The target is bacterial ribonuclease HII.

Target sequence: MLIAGIDEAGRGPLAGPVVAAAVVFNDGYYNPQIRDSKQLSAKKREELAQVVKQAAVAWSIVAVGPRRIDRMNIRQATKLAMSLALRRVKADFVLIDGDMLIDTALPQRNVVKGDSLHVEISAASILAKVHRDQLMRVLDSKYPGYGLAKHAGYPTKSHRDAISKLGPSCIHRRTFAGVKEYC

Starting binder: MSKEEEIELLEKYLEIFGLTKSPLFKAILKALKGEGEEELKKEYKKYATKKENLPPEVESAIDSFAEVFEDPDSVIEELKEAFKKALKNS

In silico complex, binder last:
């Protein structure tokens, strides 16, 4: 039986995409480093992402950008990213982190704190986080002055201050509180 | 953004994702600059003969770039058309 674990990164940021990942391992795959990844440096997390990609039977990563987030809202954009990620892997059952279910014909189960309970979800969390952080570093080079490489678009004081000074960029989520006030 | 600026941004993107040594991505960048179309077909065929789909790292990288930098003059739309042609002719 092929189990896909799904998680996302980036629901809370004021800028950039939400990213979802799906990961499938062979039955009985065990790697305690994946479960313990939360306290790792960014460098070590990137190394662990490569371990996941090498060990997985299949994996996928999908980004949904700020314009689609604004059109359909963050909850629906997250569901879309997860659904698209799932469609790129072959699976018989789906485990999804959190309290959200997606539109699929496959049997599925949401698991609160699932990234602590299931290696497939933990691996998906790592892939989504690493990929999104890499995207935000690229966006920082294109849209300098907001600190995107450091805070990944999250609503830190420095990010909110930069928005008040510079106004939102075209990759800011115009419908989010903290951004919409300047639109 | 100009086509030249978009190509430079794509190069930086590939550096951050660790893909600059990929022969496929090198051929893609050359083709976007108006060079090496035959090299692109050659590199793409290596994936087509080994797998029916693009490698997941390639697929996720290109799709993510297109999603966050979507633009009417996007070089990524040109790249997507080049892949469609390569798939059709392979």
């Amino acid at each position: 039986m092929l189990i896909a674990g799904i998680d996302e990164a980036g629901r809370g940021p004021l800028a950039g995409p939400v990213v979802a990942a799906a990961v499938v391992f062979n039955d009985g795959y065990y790697n305690p480093q994946i479960r313990d990844s939360k306290q790792l440096s960014a460098k070590k997390r990137e190394e662990l992402a490569q371990v996941v990609k090498q060990a997985a039977v299949a994996w996928s990563i999908v980004a949904v950008g700020p314009r689609r987030i604004d059109r359909m809202n963050i909850r629906q954009a997250t569901k879309l990213a997860m659904s698209l990620a799932l469609r790129r892997v072959k699976a018989d059952f789906v485990l999804i982190d959190g309290d959200m279910l997606i539109d699929t014909a496959l049997p599925q189960r949401n698991v609160v704190k699932g990234d602590s309970l299931h290696v497939e979800i933990s691996a998906a969390s790592i892939l989504a986080k690493v990929h999104r952080d890499q995207l935000m570093r690229v966006l920082d080079s294109k849209y300098p002055g907001y600190g995107l490489a450091k805070h990944a678009g999250y609503p830190t004081k420095s990010h909110r201050d930069a928005i008040s000074k510079l106004g939102p960029s075209c990759i800011h989520r115009r419908t989010f509180a903290g951004v919409k006030e300047y639109c | 953004m100009s086509k030249e600026e978009e190509i430079e941004l794509l190069e930086k993107y590939l550096e951050i994702f660790g893909l600059t040594k990929s022969p496929l991505f090198k051929a893609i960048l050359k083709a976007l600059k108006g060079e090496g179309e035959e090299e692109l077909k050659k590199e793409y065929k290596k994936y087509a003969t080994k797998k029916e789909n693009l490698p997941p790292e390639v697929e996720s990288a290109i799709d993510s770039f297109a999603e966050v930098f979507e633009d009417p003059d996007s070089v990524i739309e040109e790249l997507k058309e080049a892949f469609k042609k390569a798939l059709k002719n392979s």

All structures and outcomes here are computational predictions of the binding interface, not measurements.

How does the binder respond to Lys12→Tyr + Asp63→Asn + Ser64→Lys?

Result: Computed binding drops sharply against the parent, the best design so far, and the mutant cannot be placed reliably. In the parent, first-helix Lys12 touches target Ser141, while on the fourth helix Asp63 forms a salt bridge with target Arg88 and Ser64 hydrogen-bonds to target His131. Losing an acid and adding a long base near Arg88 may hurt, but the swaps cannot be separated.

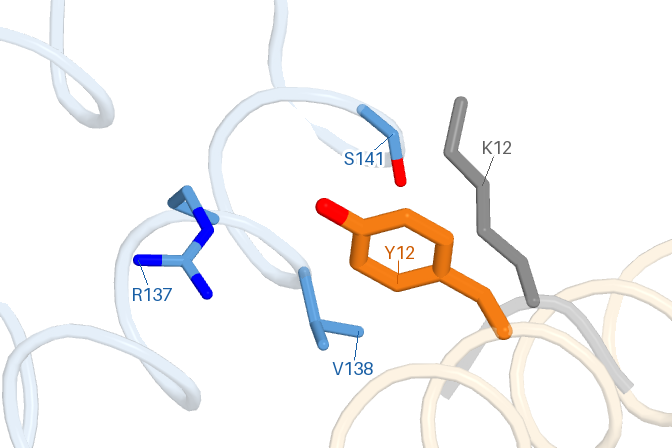
Lys12→Tyr, overlaid on the parent's pose near target Arg137, Val138 and Ser141, with the old side chain gray, the new orange and target residues blue. Only one of the repeated predictions is pictured each time, with dashes for its possible hydrogen bonds; the text goes by what most predictions agree on, which may be fewer bonds.

What does Val68→Ile + Asp73→Glu do?

Result: The predicted effect is positive, and this mutant becomes the parent. Val68, on the fourth helix, rests against target Pro17 and Leu139; the longer isoleucine also reaches Leu135. Position 73, on the fifth helix, makes no lasting contact either way. Better filling of a hydrophobic patch is the likelier explanation, though untested alone.

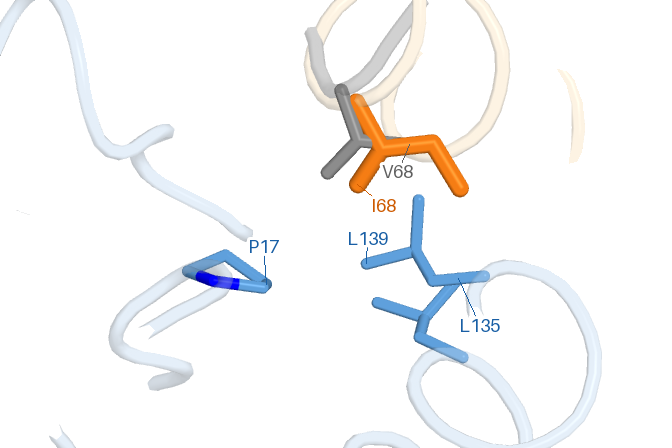
Val68→Ile beside target Pro17, Leu135 and Leu139.

What happens with Ser64→Thr alone?

Result: It ranks far worse, with no dependable pose. The parent's serine hydrogen-bonds to target His131 and lies against Leu135. Threonine keeps the hydroxyl and adds only a methyl, so the known contacts do not explain so large a drop.

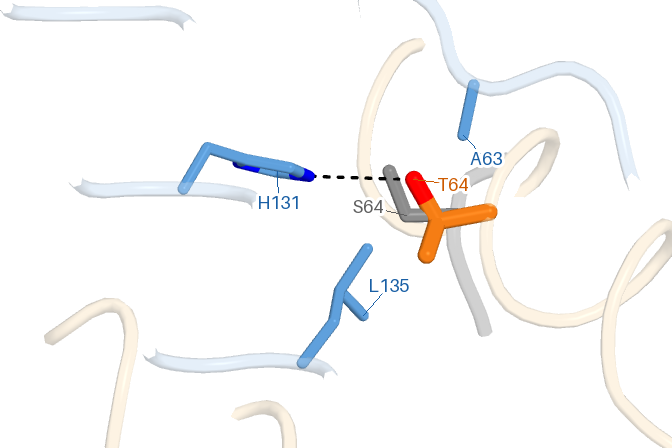
Ser64→Thr near target Ala63, His131 and Leu135.

How does Phe17→Tyr + Glu57→Gln fare?

Result: The mutant underperforms badly in silico, and its placement is uncertain. Phe17, on the first helix, nestles against target His131, Gln134 and Leu135. Glu57, on the fourth, pairs with target Lys53 and leans on Trp59. The added hydroxyl may fit poorly, or the lost charge may matter.

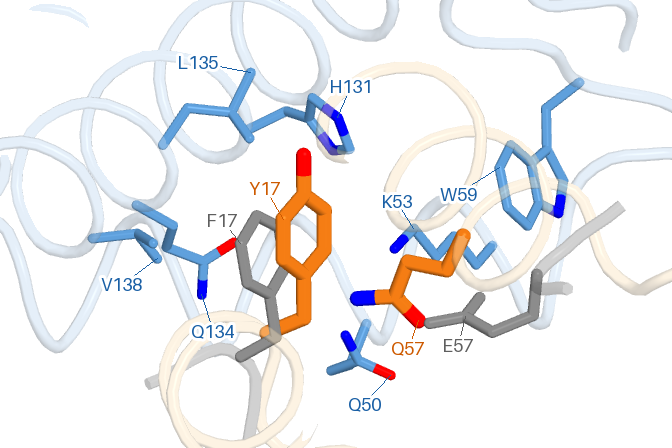
Phe17→Tyr + Glu57→Gln, overlaid on the parent's pose near target Lys53, Trp59, His131 and Leu135.

What follows from Glu57→Tyr + Glu70→Trp?

Result: The pair is predicted to be strongly deleterious, leaving no reliable pose. In the parent, Glu57 forms a salt bridge with target Lys53, and the loop residue Glu70 forms one with target Arg67. Bulky neutral rings can replace neither, which may account for the fall.

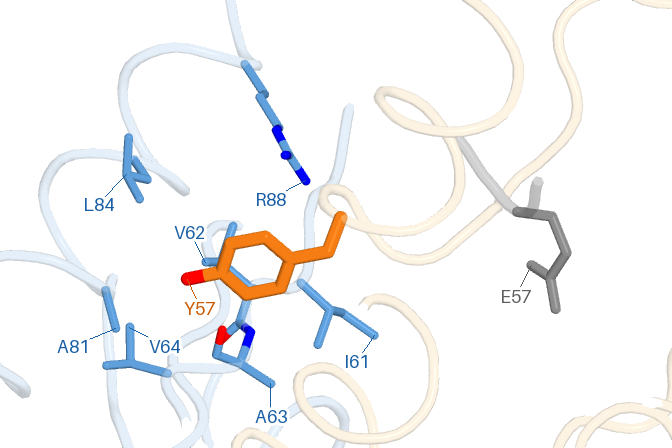
Glu57→Tyr, overlaid on the parent's pose with target Ile61, Val64, Leu84 and Arg88.

What is the effect of Phe17→Met?

Result: Computed binding goes up, and the swap is carried forward. Methionine still meets target His131 and Gln134 but gives up Leu135, while binder Ser60 regains a contact with target Ile61. A flexible hydrophobic chain may settle against this target helix more easily than a rigid ring.

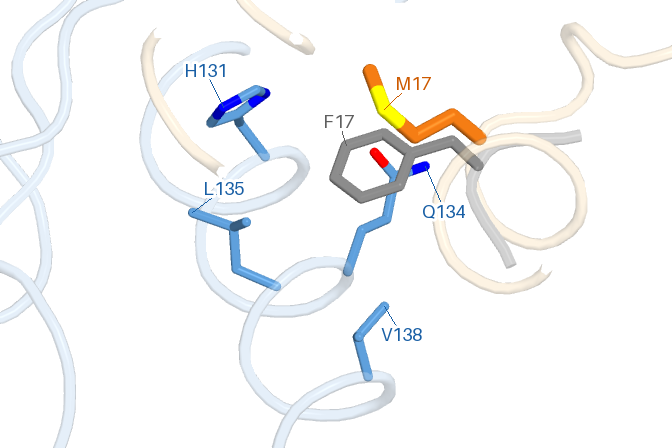
Phe17→Met beside target His131, Gln134, Leu135 and Val138.

How does Pro56→Phe + Glu70→Asp compare?

Result: It ranks worse than the parent. Position 56, on the fourth helix, rests on target Trp59 as either residue, while the shorter Asp70 leaves target Arg67 and pairs with Arg71. Binder Asn53 gains hydrogen bonds to the target, but binder Met17, Glu59 and Ser60 lose packing, suggesting a less favorable seating overall.

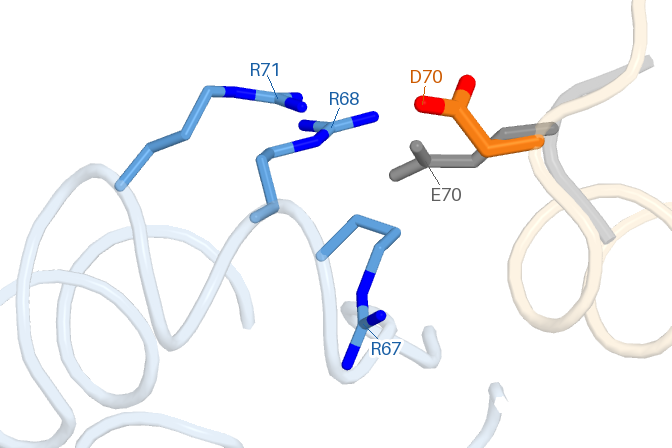
Glu70→Asp near target Arg67, Arg68 and Arg71.

What comes of Tyr13→Gln + Glu59→Asp + Ser60→Thr?

Result: The predicted effect is strongly negative. Tyr13, on the first helix, covers target Leu135 and Val138, whereas glutamine only grazes Val138. On the fourth helix, Asp59 loses glutamate's salt bridge to target Arg88, and Thr60 touches target Ile61 as serine does. Lost hydrophobic cover and an acid of shorter reach are both plausible causes.

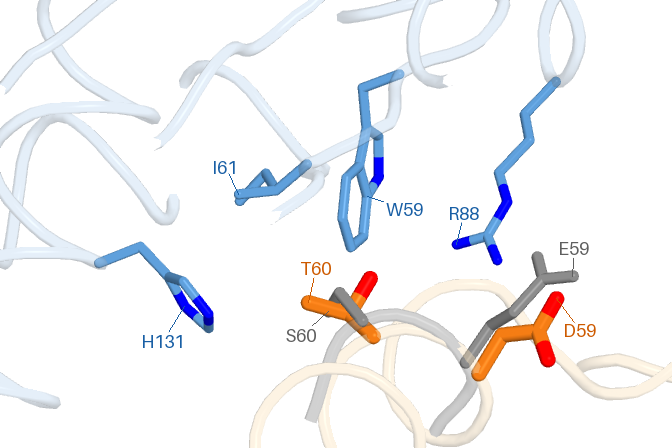
Ser60→Thr + Glu59→Asp near target Trp59, Ile61, Arg88 and His131.

Where does Ile16→Ala + Ser64→Asp rank?

Result: It outperforms the parent in silico and replaces it. Ile16, on the first helix, lies against target Gln134, Arg137 and Val138, which alanine scarcely reaches. Asp64 keeps the hydrogen bond to target His131 and the contact with Leu135, and binder Ser60 now hydrogen-bonds to the backbone of target Ile61. These polar bonds may offset the lost packing, but neither swap can be credited alone.

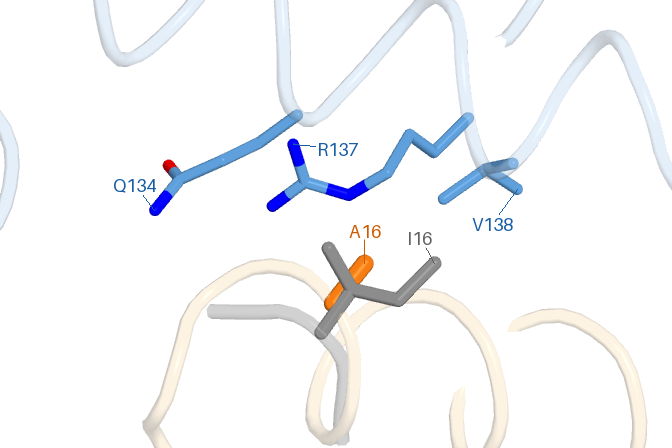
Ile16→Ala beside target Gln134, Arg137 and Val138.

What does Ala16→Arg + Thr49→Glu + Ser60→Ala bring?

Result: Computed binding goes down steeply, and no trustworthy pose emerges. In the parent, Ala16 only skims the target and the loop residue Thr49 has no stable contact. Alanine at 60 lacks the hydroxyl that could bond to the backbone of target Ile61, but the cause remains unclear.

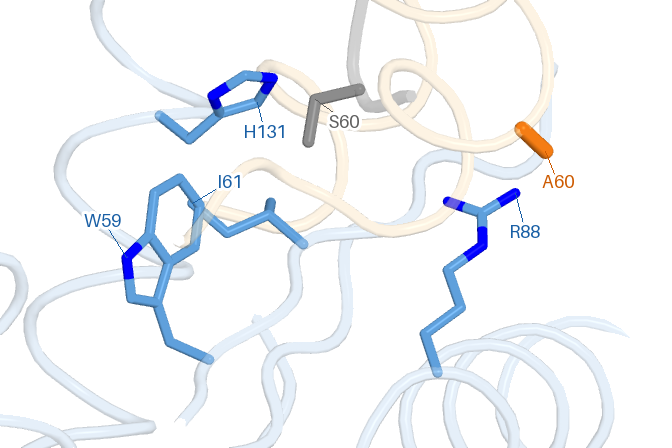
Ser60→Ala, overlaid on the parent's pose near target Trp59, Ile61, Arg88 and His131.

How about Asp64→Ser + Glu70→Lys?

Result: This mutant ranks far worse and has no reliable placement. Asp64 bonds to target His131, which serine also does in earlier parents. Lys70, however, puts a positive charge where glutamate pairs with target Arg67. Repulsion is a reasonable suspect, though both swaps may contribute.

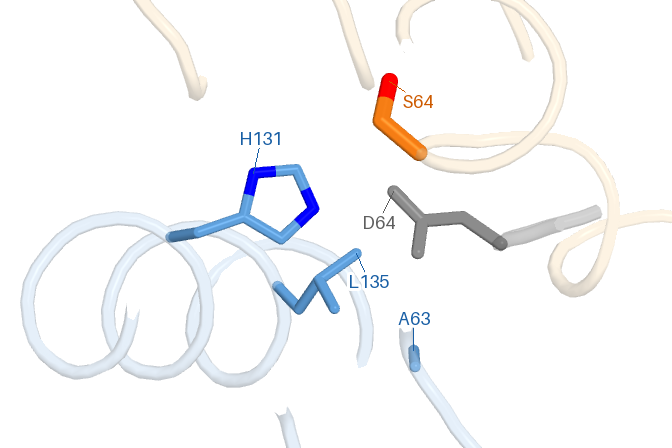
Asp64→Ser, overlaid on the parent's pose near target Ala63, His131 and Leu135.

What happens with Ala16→Arg + Asp64→Thr + Pro72→Val?

Result: The combination is predicted to be beneficial and becomes the parent. Arg16 stretches over target Val138 and hydrogen-bonds to Ser141, contacts that alanine is too short to make firmly. Thr64 keeps target His131 and Leu135 and adds packing on Ala63, while loop position 72 has no steady target contact. Arg16 and Thr64 each appear in an earlier mutant that fares badly, so their value seems to depend on the surrounding sequence.

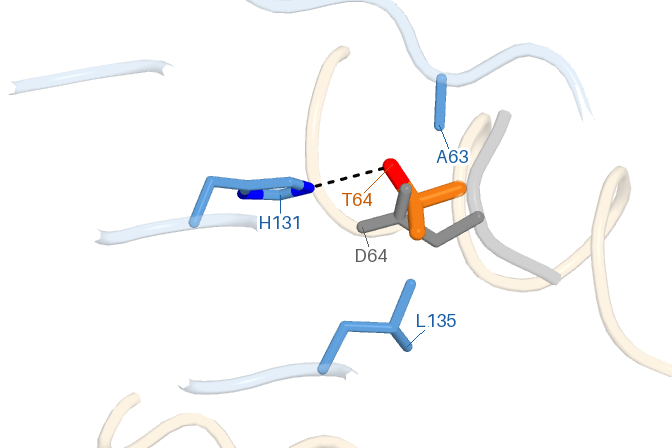
Asp64→Thr beside target Ala63, His131 and Leu135.

How does Pro56→Gly + Glu70→Lys perform?

Result: It underperforms in silico. Without proline's ring, position 56 only brushes target Trp59, and Lys70 hardly meets target Arg67, so that salt bridge is gone. Either loss could explain the decline.

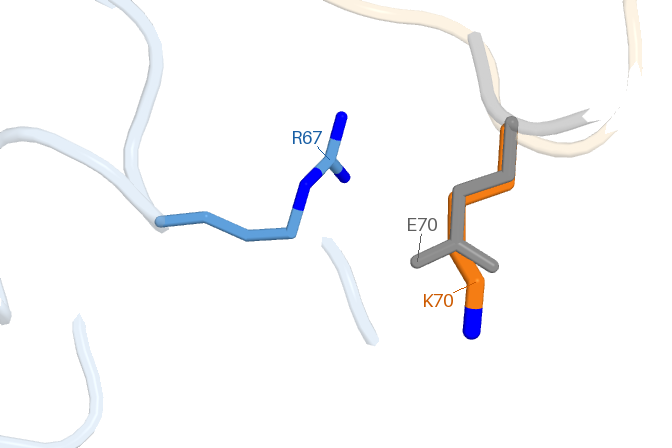
Glu70→Lys near target Arg67.

What is the effect of Leu29→Ile + Ser60→Ala?

Result: The pair is predicted to be neutral, so the parent stays. Position 29, on the second helix, does not engage the target. Ala60 trades serine's packing on target Ile61 for glancing contacts with Trp59, Ile61 and His131. Binder Arg16 loses its hydrogen bond and binder Glu59 its salt bridge, at no evident cost.

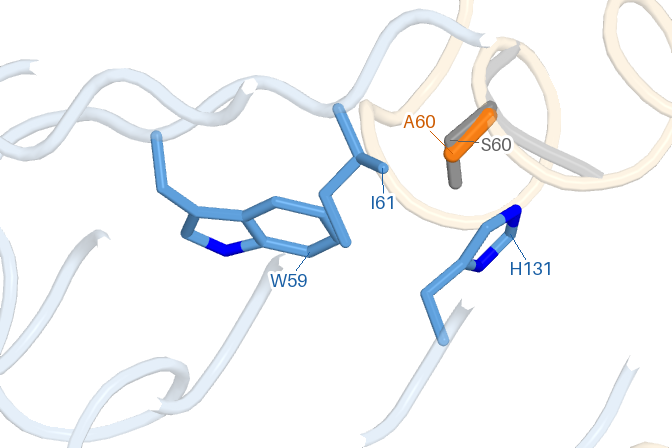
Ser60→Ala beside target Trp59, Ile61 and His131.

And Ser60→Ala + Lys88→Glu?

Result: Computed binding is about unchanged. Binder position 88, on the fifth helix, has no lasting target contact with either charge. Ala60 again touches only lightly, and binder Glu59 lets go of target Arg88. In this parent, both the serine hydroxyl and that salt bridge appear dispensable.

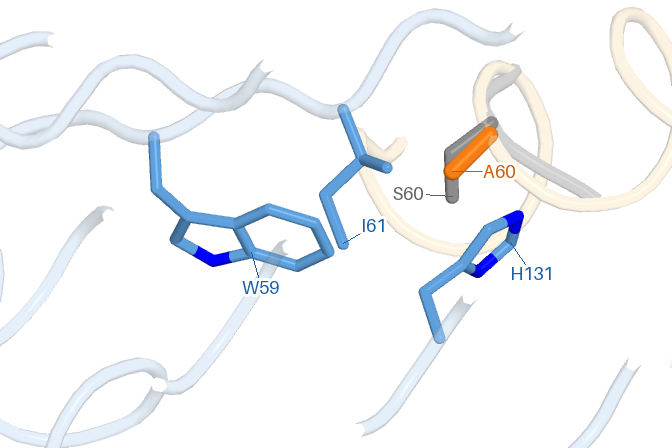
Ser60→Ala with target Trp59, Ile61 and His131.

What does Ser74→Glu do?

Result: It ranks about level with the parent. Neither side chain at this fifth-helix position engages the target, so the added charge presumably finds no partner.

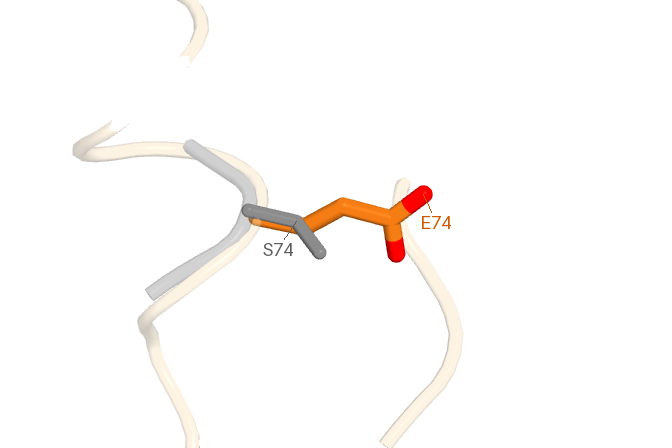
Ser74→Glu, with no target residue close enough to draw.

How does Glu57→Lys + Asp63→Gly fare?

Result: The predicted effect is severely negative, and the pose is unresolved. The parent's Glu57 and Asp63 form salt bridges with target Lys53 and Arg88. Lysine reverses one charge, while glycine removes the other and may loosen the helix; their shares are unknown.

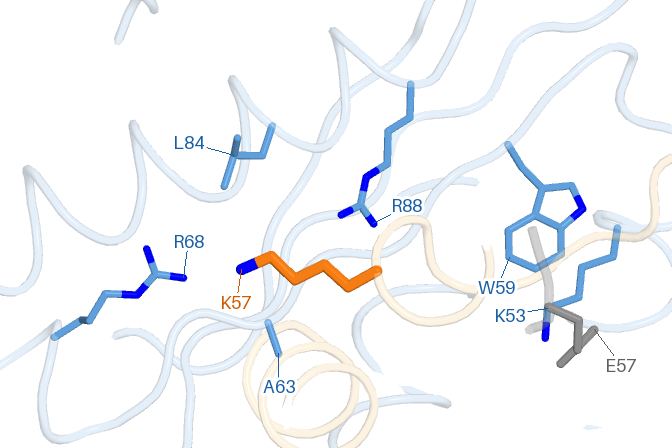
Glu57→Lys, overlaid on the parent's pose with target Lys53, Trp59 and Arg88.

The best design overall is the Ala16→Arg + Asp64→Thr + Pro72→Val mutant, which also inherits Phe17→Met, Val68→Ile and Asp73→Glu. It ranks far better than the start and has a confidently predicted interface.

Final binder: MSKEEEIELLEKYLERMGLTKSPLFKAILKALKGEGEEELKKEYKKYATKKENLPPEVESAIDTFAEIFEDVESVIEELKEAFKKALKNS

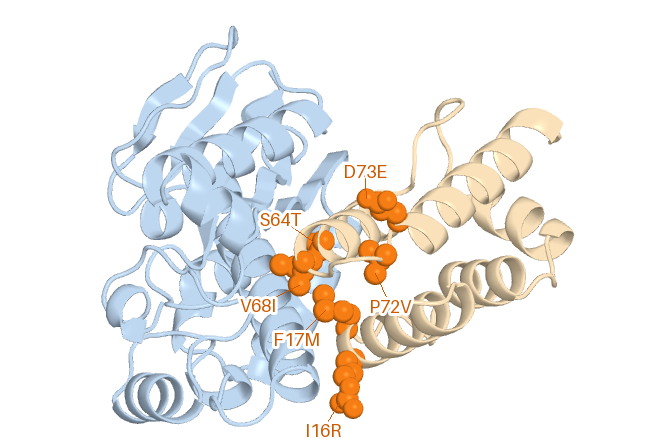
The final complex, with the target pale blue, the binder pale orange and side chains that differ from the start as orange spheres.

The predictions favor a binder that covers the target's hydrophobic patch and meets the surrounding bases with acids. Binder Met17 supplies a flexible nonpolar chain for target His131, Gln134, Leu135 and Val138. Binder Ile68 fills the space by target Pro17, Leu135 and Leu139, with binder Phe69 alongside and binder Pro56 on target Trp59. Position 64 suits a compact hydrogen-bonding partner for target His131, though the preferred residue depends on context, as does the value of binder Arg16 reaching target Ser141.

Among the acids, binder Glu57 pairs with target Lys53, Asp63 with target Arg88, Glu67 with target Arg68, and Glu70 with target Arg67. Every mutant that alters 57, 63 or 70 ranks worse, although always in company with other swaps, and position 67 is untested. The predictions therefore argue against neutralizing or reversing these charges, or shortening Glu70. Position 60 can accept serine or alanine, and the swaps tried away from the interface at 29, 74 and 88 offer no evident gain.